# Reshaping a minibinder for the acetolactate synthase small subunit

Target, the acetolactate synthase small subunit: MRHIISLLLENEPGALSRVVGLFSQRNYNIESLTVAATEDPTLSRLTLTTIGKDDVIEQITKNLNKLIEVVKLVDLSESAHIERELMLIKVKASGAQRAEVKRTTDIFRGQIVDVTPSIYTIQLTGTADKLDSFIQAIGTAAVIEVVRSGATGLSRGDKVLNV

Starting binder: GPSYVATLNLSLNDGPFSVDPIGLDVRGNEPLAEQIISLLEFIRDYEKTRPEVREKAQALIDEIRRQ

Here is the predicted structure of the unmutated complex.
């Protein structure tokens, strides 16, 4: 199962490495990891995604909660949540392909953010599934370069992750 | 107050790490910068990390220190 986990983390040297180490010690893949500052410069918000057995991920989250630097943790996958990821992608867009790439971009509500005679650079924000679907719709042979931010997320409704 | 975002893409089980940051700007947030440097040093020094990823991790450390 895919899990998206959000943490508030104290900005102590090595804290991020200890979080990553708990996954690597078990040979569990971190699909993506994002970190952003909060208004408190000593706290950061970390969002990670992983794929694995639910019971093993539950064990990893219990061990994360034991780290002194982990102030609070939520597994967003266990409840209603919002998930977003940014992708920047360069696509071959010359000749007949040019109109087709633009049409596909418009269908997915992406934005062309840079143009050359032969390349469109496209910004797209959405769920991982939406971004993957866009790449499939374009066709992997036309893709020149992809950069993805990794997912971030929030609980829906009145729930907040704060201290 | 200003917010700064650092994004790292990691893959631990499909081979050595991959590091592809977007928006690596930690100016004015030294505690976060030090934490990201520590992670990049862990990646750089990890025995299974491919040479090109080691070079990328070091280049990112240097970039953060120049900020």
């Amino acid at each position: 199962m895919r899990h998206i986990i959000s943490l508030l983390l104290e900005n102590e040297p090595g804290a991020l490495s200890r979080v990553v180490g708990l996954f690597s010690q078990r040979n569990y893949n971190i699909e993506s990891l994002t970190v952003a500052a909060t208004e408190d410069p000593t706290l950061s918000r970390l969002t990670l995604t992983t794929i694995g057995k639910d019971d093993v991920i539950e064990q990893i989250t219990k061990n994360l909660n034991k780290l002194i630097e982990v102030v609070k943790l939520v597994d967003l996958s266990e409840s209603a949540h919002i998930e977003r990821e940014l992708m920047l992608i360069k696509v071959k867009a010359s000749g007949a392909q040019r109109a087709e790439v633009k049409r596909t971009t418009d269908i997915f509500r992406g934005q062309i953010v840079d143009v050359t005679p032969s390349i469109y650079t496209i910004q797209l924000t959405g769920t991982a599934d939406k971004l993957d679907s866009f790449i499939q719709a374009i066709g992997t042979a036309a893709v020149i370069e992809v950069v993805r931010s990794g997912a971030t997320g929030l609980s829906r409704g009145d729930k907040v992750l704060n201290v | 107050g200003p917010s700064y975002v650092a994004t790292l893409n990691l893959s631990l089980n499909d081979g050595p790490f991959s590091v592809d940051p977007i928006g690596l700007d930690v100016r004015g947030n030294e505690p976060l910068a030090e934490q990201i440097i520590s992670l990049l040093e862990f990646i750089r020094d990890y025995e299974k990390t491919r040479p090109e990823v080691r070079e990328k991790a070091q280049a990112l450390i240097d970039e953060i220190r120049r900020q």

Every structure and every effect on binding described here was computed by a model, not measured.

## The binder's helix and the target loop

The first mutant combined Y4R, V5A, E30K and Q35D, and the binder's predicted hold on the target tightened. Binder Gln35 had hydrogen-bonded to target Asn11 and the backbone of Leu16. Asp35 instead nestled against target Glu12, Pro13, Ala15 and Leu16 and hydrogen-bonded to the backbone of Gly14, Ala15 and Leu16. There a target loop enters a helix, where exposed backbone NH groups typically welcome a negative charge.

Binder Ala5 rested on target Ala36, while Arg4 and Lys30 made no lasting contact. Binder Leu10 and Leu12 gained backbone bonds to target Leu33 and Ile30, as binder Leu8 lost its bond to Leu33. Asp35 offered a plausible explanation, but the credit could not be divided. All four mutations were carried forward as the running best.

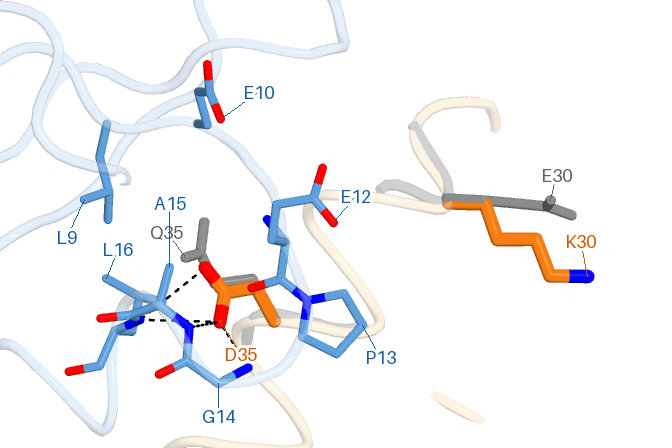
Q35D and E30K with target residues including Glu12 to Leu16, showing old side chains in gray, new ones in orange and target residues in blue. These views use one predicted model apiece and draw its polar contacts as dashes; the description keeps to bonds found in a majority of the models.

With I36L and F42L, the binder was predicted to rank far below the running best. Binder Ile36 had leaned on target Val35, and Phe42 had covered Ser17, Val20 and Gly21 of the target helix. The mutant could not be placed reliably. Both mutations preserved hydrophobicity, which suggested that shape mattered too.

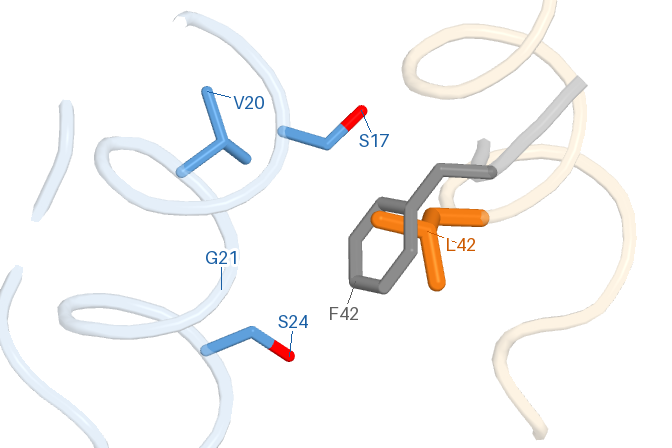
F42L beside target Ser17, Val20, Gly21 and Ser24.

For A5P, L32F, D35Q and Y46F, the model expected binding to fall. Binder Ala5 had met target Ala36, Leu32 had lain against target Asn11 and Ala37, and Tyr46 against target Ser24. The new contacts were uncertain. Restoring glutamine removed the charge facing the start of the target helix, a possible cost alongside the added bulk at position 32.

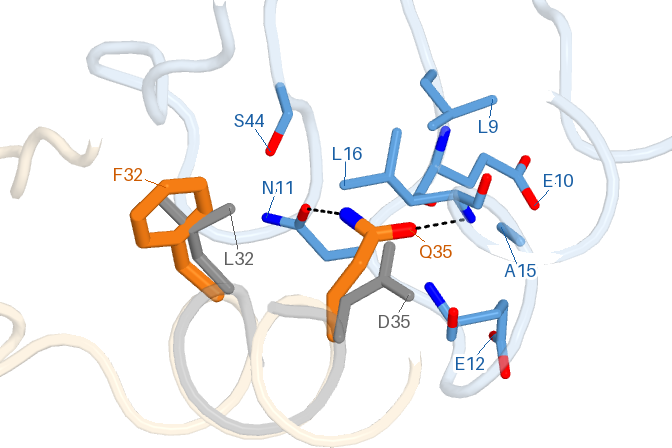
D35Q and L32F near target Asn11, Glu12, Ala15 and Leu16.

## The margins of the interface

Against the running best, the computed outcome of S11E with E34K was negative for binding. Before and after, binder position 11 only grazed target Ile30 and Glu31, and position 34 only grazed target Pro13. Binder Asn9 lost its hydrogen bond to the backbone of target Arg148, while binder Leu32 gained contact with target Val35. Repulsion between the new Glu11 and target Glu31 was conceivable, but the contacts gave no clear explanation.

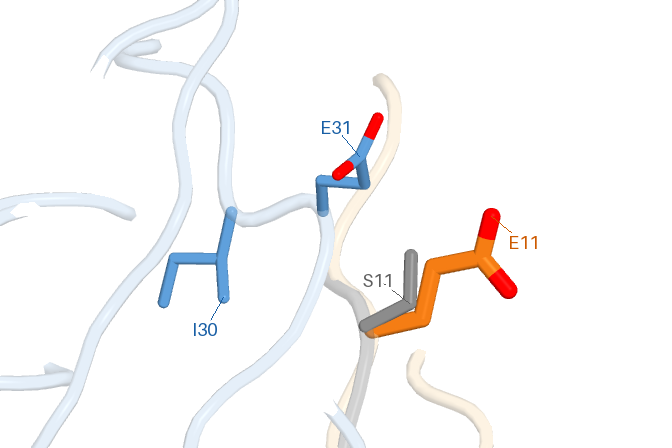
S11E beside target Ile30 and Glu31.

A5V and S38H left the modelled binder about as sticky toward the target as before. Binder His38 kept the backbone hydrogen bond that Ser38 had made to target Ser17, bonded further to that residue, and lay against target Pro13 and Gly14. Binder Val5 made only light contact where Ala5 had sat on target Ala36. The effects may have cancelled or simply been small, and neither mutation was kept.

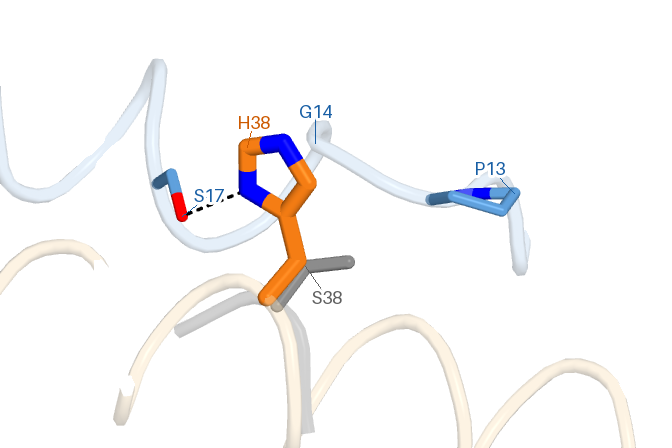
S38H with target Pro13, Gly14 and Ser17.

## The paired strands and the neighboring helix

The mutant carrying L10Y and D35V was predicted to bind far more loosely than the running best. Binder Leu10 had fitted against target Ile30 and Leu33, a nonpolar patch that might not accommodate a larger ring with a hydroxyl. Valine, meanwhile, has no side-chain oxygen to reproduce the hydrogen bonds of binder Asp35. The model found no dependable arrangement, and either mutation could have been responsible.

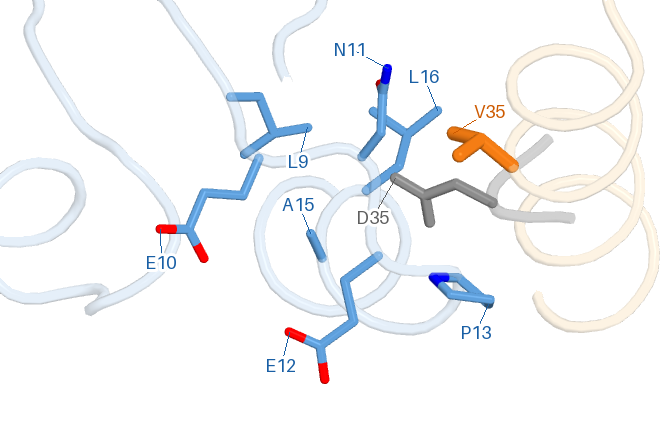
D35V near target Glu12, Pro13, Ala15 and Leu16.

With A6E, I22V, D35E and F42G, the binder's computed hold loosened greatly, and its placement became uncertain. Binder Ala6 had skimmed target Val35 and Ala36, and Ile22 had touched target Val147. Glu35 retained the negative charge but carried it one carbon farther out, while Gly42 removed the ring that had covered the target helix. With so much changed, this was no clean test of glutamate against aspartate.

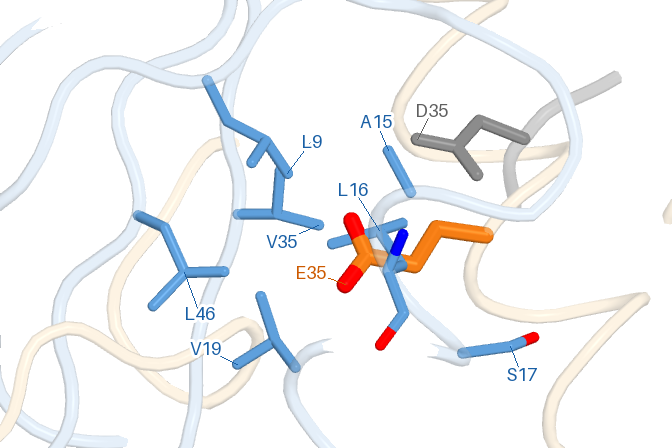
D35E, with the mutant laid onto the earlier design's pose, near target Ala15, Leu16 and Ser17.

N9Q with D35R put the binder far below the running best in predicted binding. Binder Asn9 had hydrogen-bonded to the backbone of target Arg148 and rested on Ser149, and glutamine lengthened that side chain. Arg35 brought a long, positive side chain to a site that appeared to suit a short, negative one. No reliable complex emerged to confirm that mismatch.

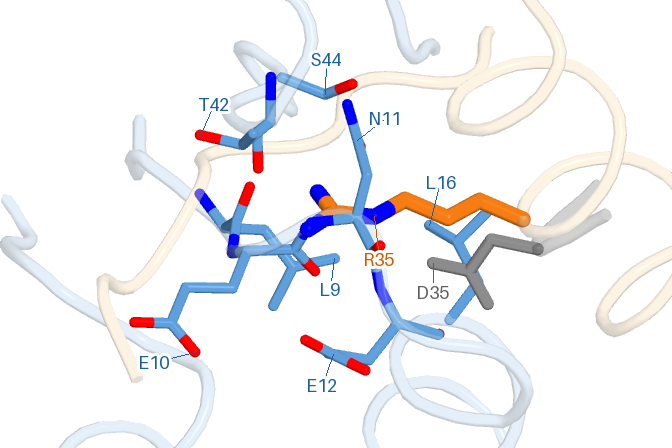
D35R, with the mutant laid onto the earlier design's pose, near target Glu10, Asn11, Glu12 and Leu16.

For A6M, N9Y, N13Y and I22F, the model expected binding to fall steeply. Binder Ala6 and Asn13 had made only glancing contacts, whereas Asn9 and Ile22 had engaged target Val147 to Ser149. Every replacement was bulkier, so crowding was a reasonable guess, although the new geometry was unresolved. Keeping binder Asp35 was evidently not enough.

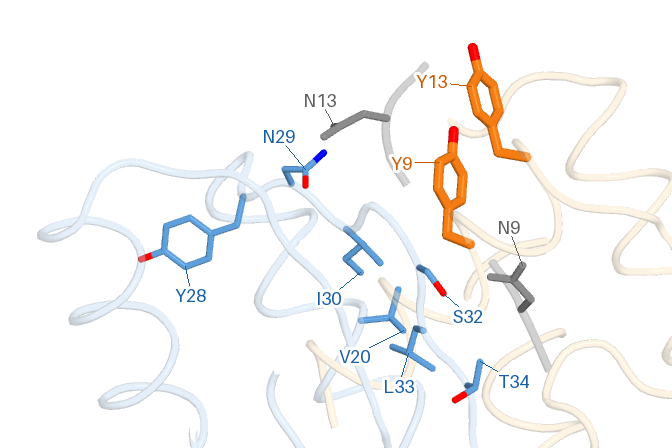
N9Y and N13Y, with the mutant laid onto the earlier design's pose, near target Asn29, Ile30, Ser32 and Thr34.

## The contact face of the binder's helix

The computed effect of D20N with L39A was unfavorable for binding. Binder Asp20 had merely brushed target Arg148, but Leu39 had pressed against target Leu16 and Val20, with a backbone hydrogen bond to Ser17. Alanine probably left that hydrophobic surface poorly covered, though the mutant had no trustworthy structure and a role for D20N remained possible.

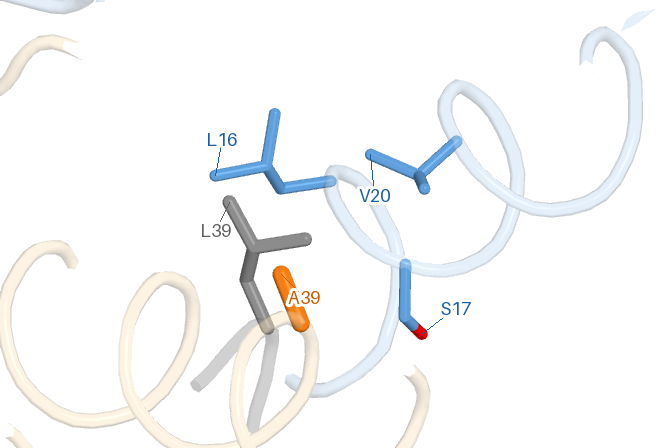
L39A facing target Leu16, Ser17 and Val20.

A5G and D35F rendered the binder less sticky in the prediction, with no settled binding position. Gly5 lacked the methyl group of the alanine that had met target Ala36. Phe35 offered more surface than aspartate, but its ring could not replace the hydrogen bonds to the backbone of target Gly14 to Leu16, a plausible source of the decline.

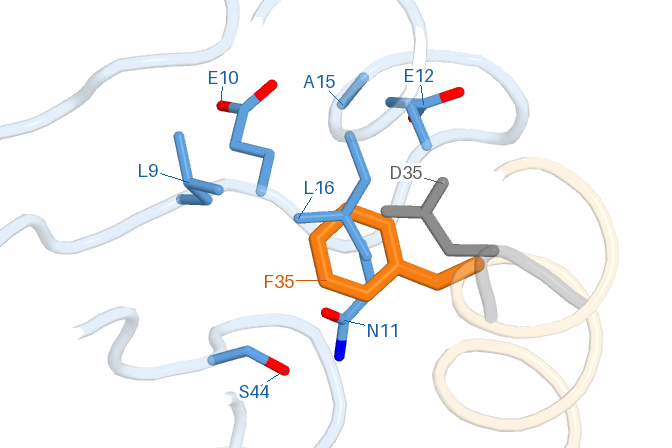
D35F near target Asn11, Glu12, Ala15 and Leu16.

The mutant with A6G, L10W, P31E and D35F was expected to be a much looser binder than the running best. Binder Pro31 had sat against target Asn11, and Leu10 against target Ile30 and Leu33, while Ala6 had been peripheral. The new contacts could not be assigned. Because D35F had accompanied a smaller drop in the previous mutant, its companions here probably added harm, perhaps through the size of tryptophan.

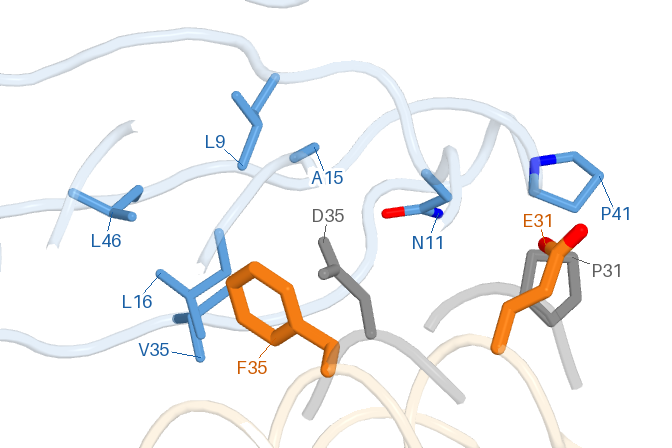
D35F and P31E near target Asn11, Ala15, Leu16 and Pro41.

With N29D, L32R, D35W and Y46N, the modelled grip on the target weakened sharply, leaving no convincing complex. Binder Asn29 had been at the fringe, near target Pro41. The other mutations put a charge where binder Leu32 had met target Asn11 and Ala37, replaced the hydrogen-bonding aspartate with a large ring, and removed the ring that had lain on target Ser24. Any of these might have hurt.

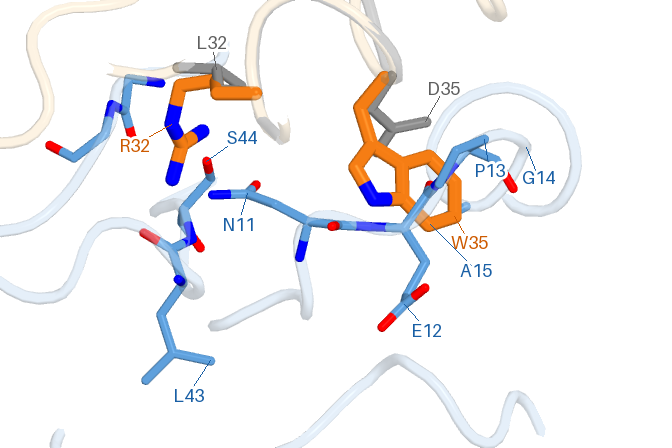
D35W and L32R, with the mutant laid onto the earlier design's pose, near target Asn11 to Ala15 and Ala37.

With A5E, L8F, S18E and L39I, the binder's predicted standing was far below the running best. Binder Ala5 had contacted target Ala36, Leu8 had lightly touched target Leu33 and Thr34, and Ser18 had no regular partner. Isoleucine branches closer to the backbone than leucine, so Ile39 may have fitted target Leu16 and Val20 less well. The structure was too uncertain to tell.

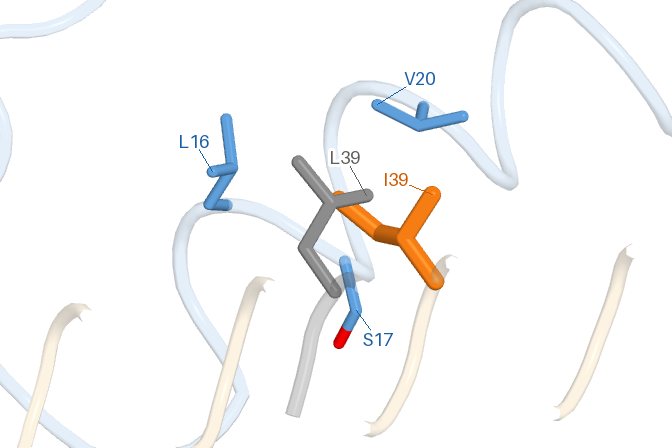
L39I facing target Leu16, Ser17 and Val20.

For N13I and D35Q, the model expected binding to decline and could not position the binder with confidence. Binder Asn13 had only skirted target Asn29 and Ile30, whereas Asp35 had been closely engaged with the target backbone. Both mutants that restored Gln35 thus fared worse with different companions, strengthening the case for aspartate without isolating it.

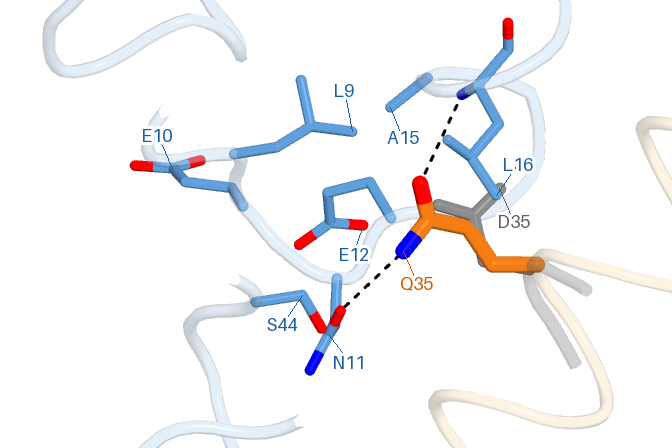
D35Q near target Asn11, Glu12, Ala15 and Leu16.

## The binder's two strands

Against the running best, the computed outcome of P16H with D20Q was strongly positive for binding. Both positions lay in the binder's second strand. Neither Pro16 nor His16 made persistent contact with the target, and Gln20 gave up the faint contact of Asp20 with target Arg148.

The gains appeared elsewhere. Binder Leu8 formed a backbone hydrogen bond with target Val35, binder Asn9 bonded to target Thr34, and binder Asn29 bonded to the backbone of target Pro41. In exchange, binder Thr7, Asn9 and Phe42 lost their respective contacts with target Ser149, Arg148 and Val20. Proline lacks a backbone NH and often distorts strands, so replacing it may have let the sheet settle differently. That remained an inference, since direct contacts did not explain the result and neither mutation was tested alone. Both were carried into the new running best.

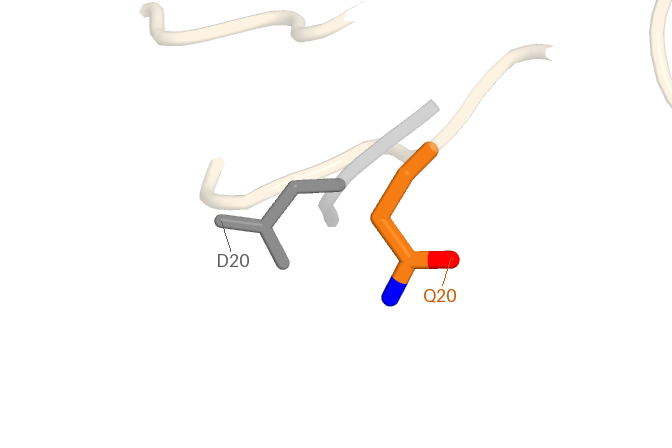
D20Q, with the old binder laid onto the new pose and no target residue close enough to be drawn.

L10A and P31I made the modelled binder far less sticky than this new running best. Binder Ile31 met target Asn11 as proline had. Binder Ala10 kept the backbone bond with target Leu33 but lost leucine's packing against Ile30 and Leu33. The recently gained hydrogen bonds to target Thr34, Val35 and Pro41 also vanished, and new packing by binder Ile22, Ile36 and Phe42 did not compensate. This suggested that the Leu10 side chain helped seat the whole strand.

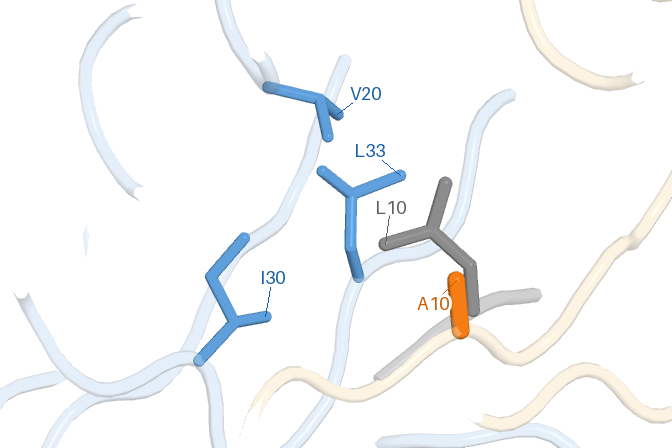
L10A with target Val20, Ile30 and Leu33.

The mutant bearing A6L and L10Y was predicted to bind much less tightly than the running best. Binder Tyr10 only grazed target Ile30 and Glu31, losing both leucine's packing and its backbone bond with target Leu33. Binder Leu6 paired with the backbone of target Val35, where Ala6 had paired with Ala37. Binder Leu8 lost its bond to Val35, and Asn9 its bonds to target Ser32 and Thr34. The strand appeared to have slipped, perhaps because tyrosine did not fit the space leucine had filled.

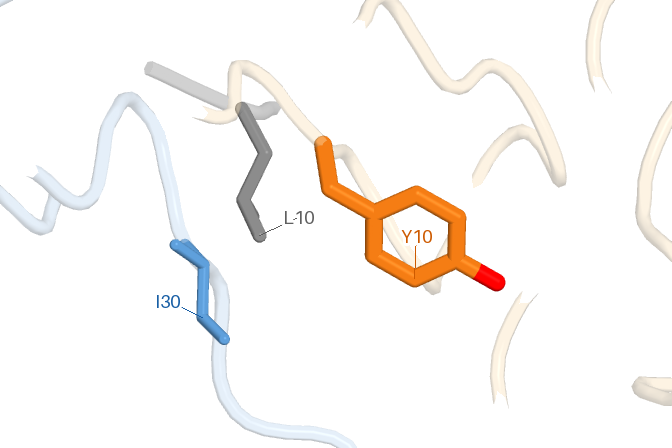
L10Y beside target Ile30, with the old binder laid onto the new pose.

## The interface as a whole

The best design overall carried Y4R, V5A, P16H, D20Q, E30K and Q35D. It was predicted to bind far better than the starting binder, through a confidently modelled interface.

Final binder: GPSRAATLNLSLNDGHFSVQPIGLDVRGNKPLAEDIISLLEFIRDYEKTRPEVREKAQALIDEIRRQ

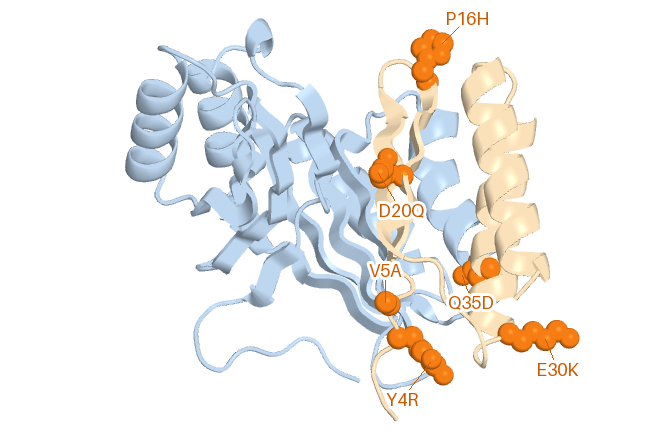
The whole final complex, with the target in pale blue, the binder in pale orange and side chains that differ from the start as orange spheres.

The predictions favored a binder that paired its backbone along the target strand, with binder Ala6, Leu8, Leu10 and Leu12 bonded to target Ala37, Val35, Leu33 and Ile30, respectively. A medium-sized aliphatic side chain suited position 10, where mutants containing alanine, tyrosine or tryptophan all fared far worse. Beside it, the small, polar Asn9 bonded to target Ser32 and Thr34, and the hydrophobic Leu12 covered target Phe23, Ser24 and Ile30. In the binder's second strand, His16 and Gln20 were jointly preferred to proline and aspartate despite having no stable target partners.

On the binder's helix, the predictions favored a short, negative Asp35 against the backbone of target Gly14 to Leu16. They also favored hydrophobic Leu32 on target Asn11 and Ala37, Leu39 on target Leu16 and Val20, and aromatic Phe42 over target Ser17 and Gly21. Because mutations always came in groups, these preferences were inferred from recurring patterns. Those patterns argued against neutral, longer or positive side chains at binder position 35, against resizing Leu10 or enlarging Asn9, and against trimming or reshaping Leu39 and Phe42.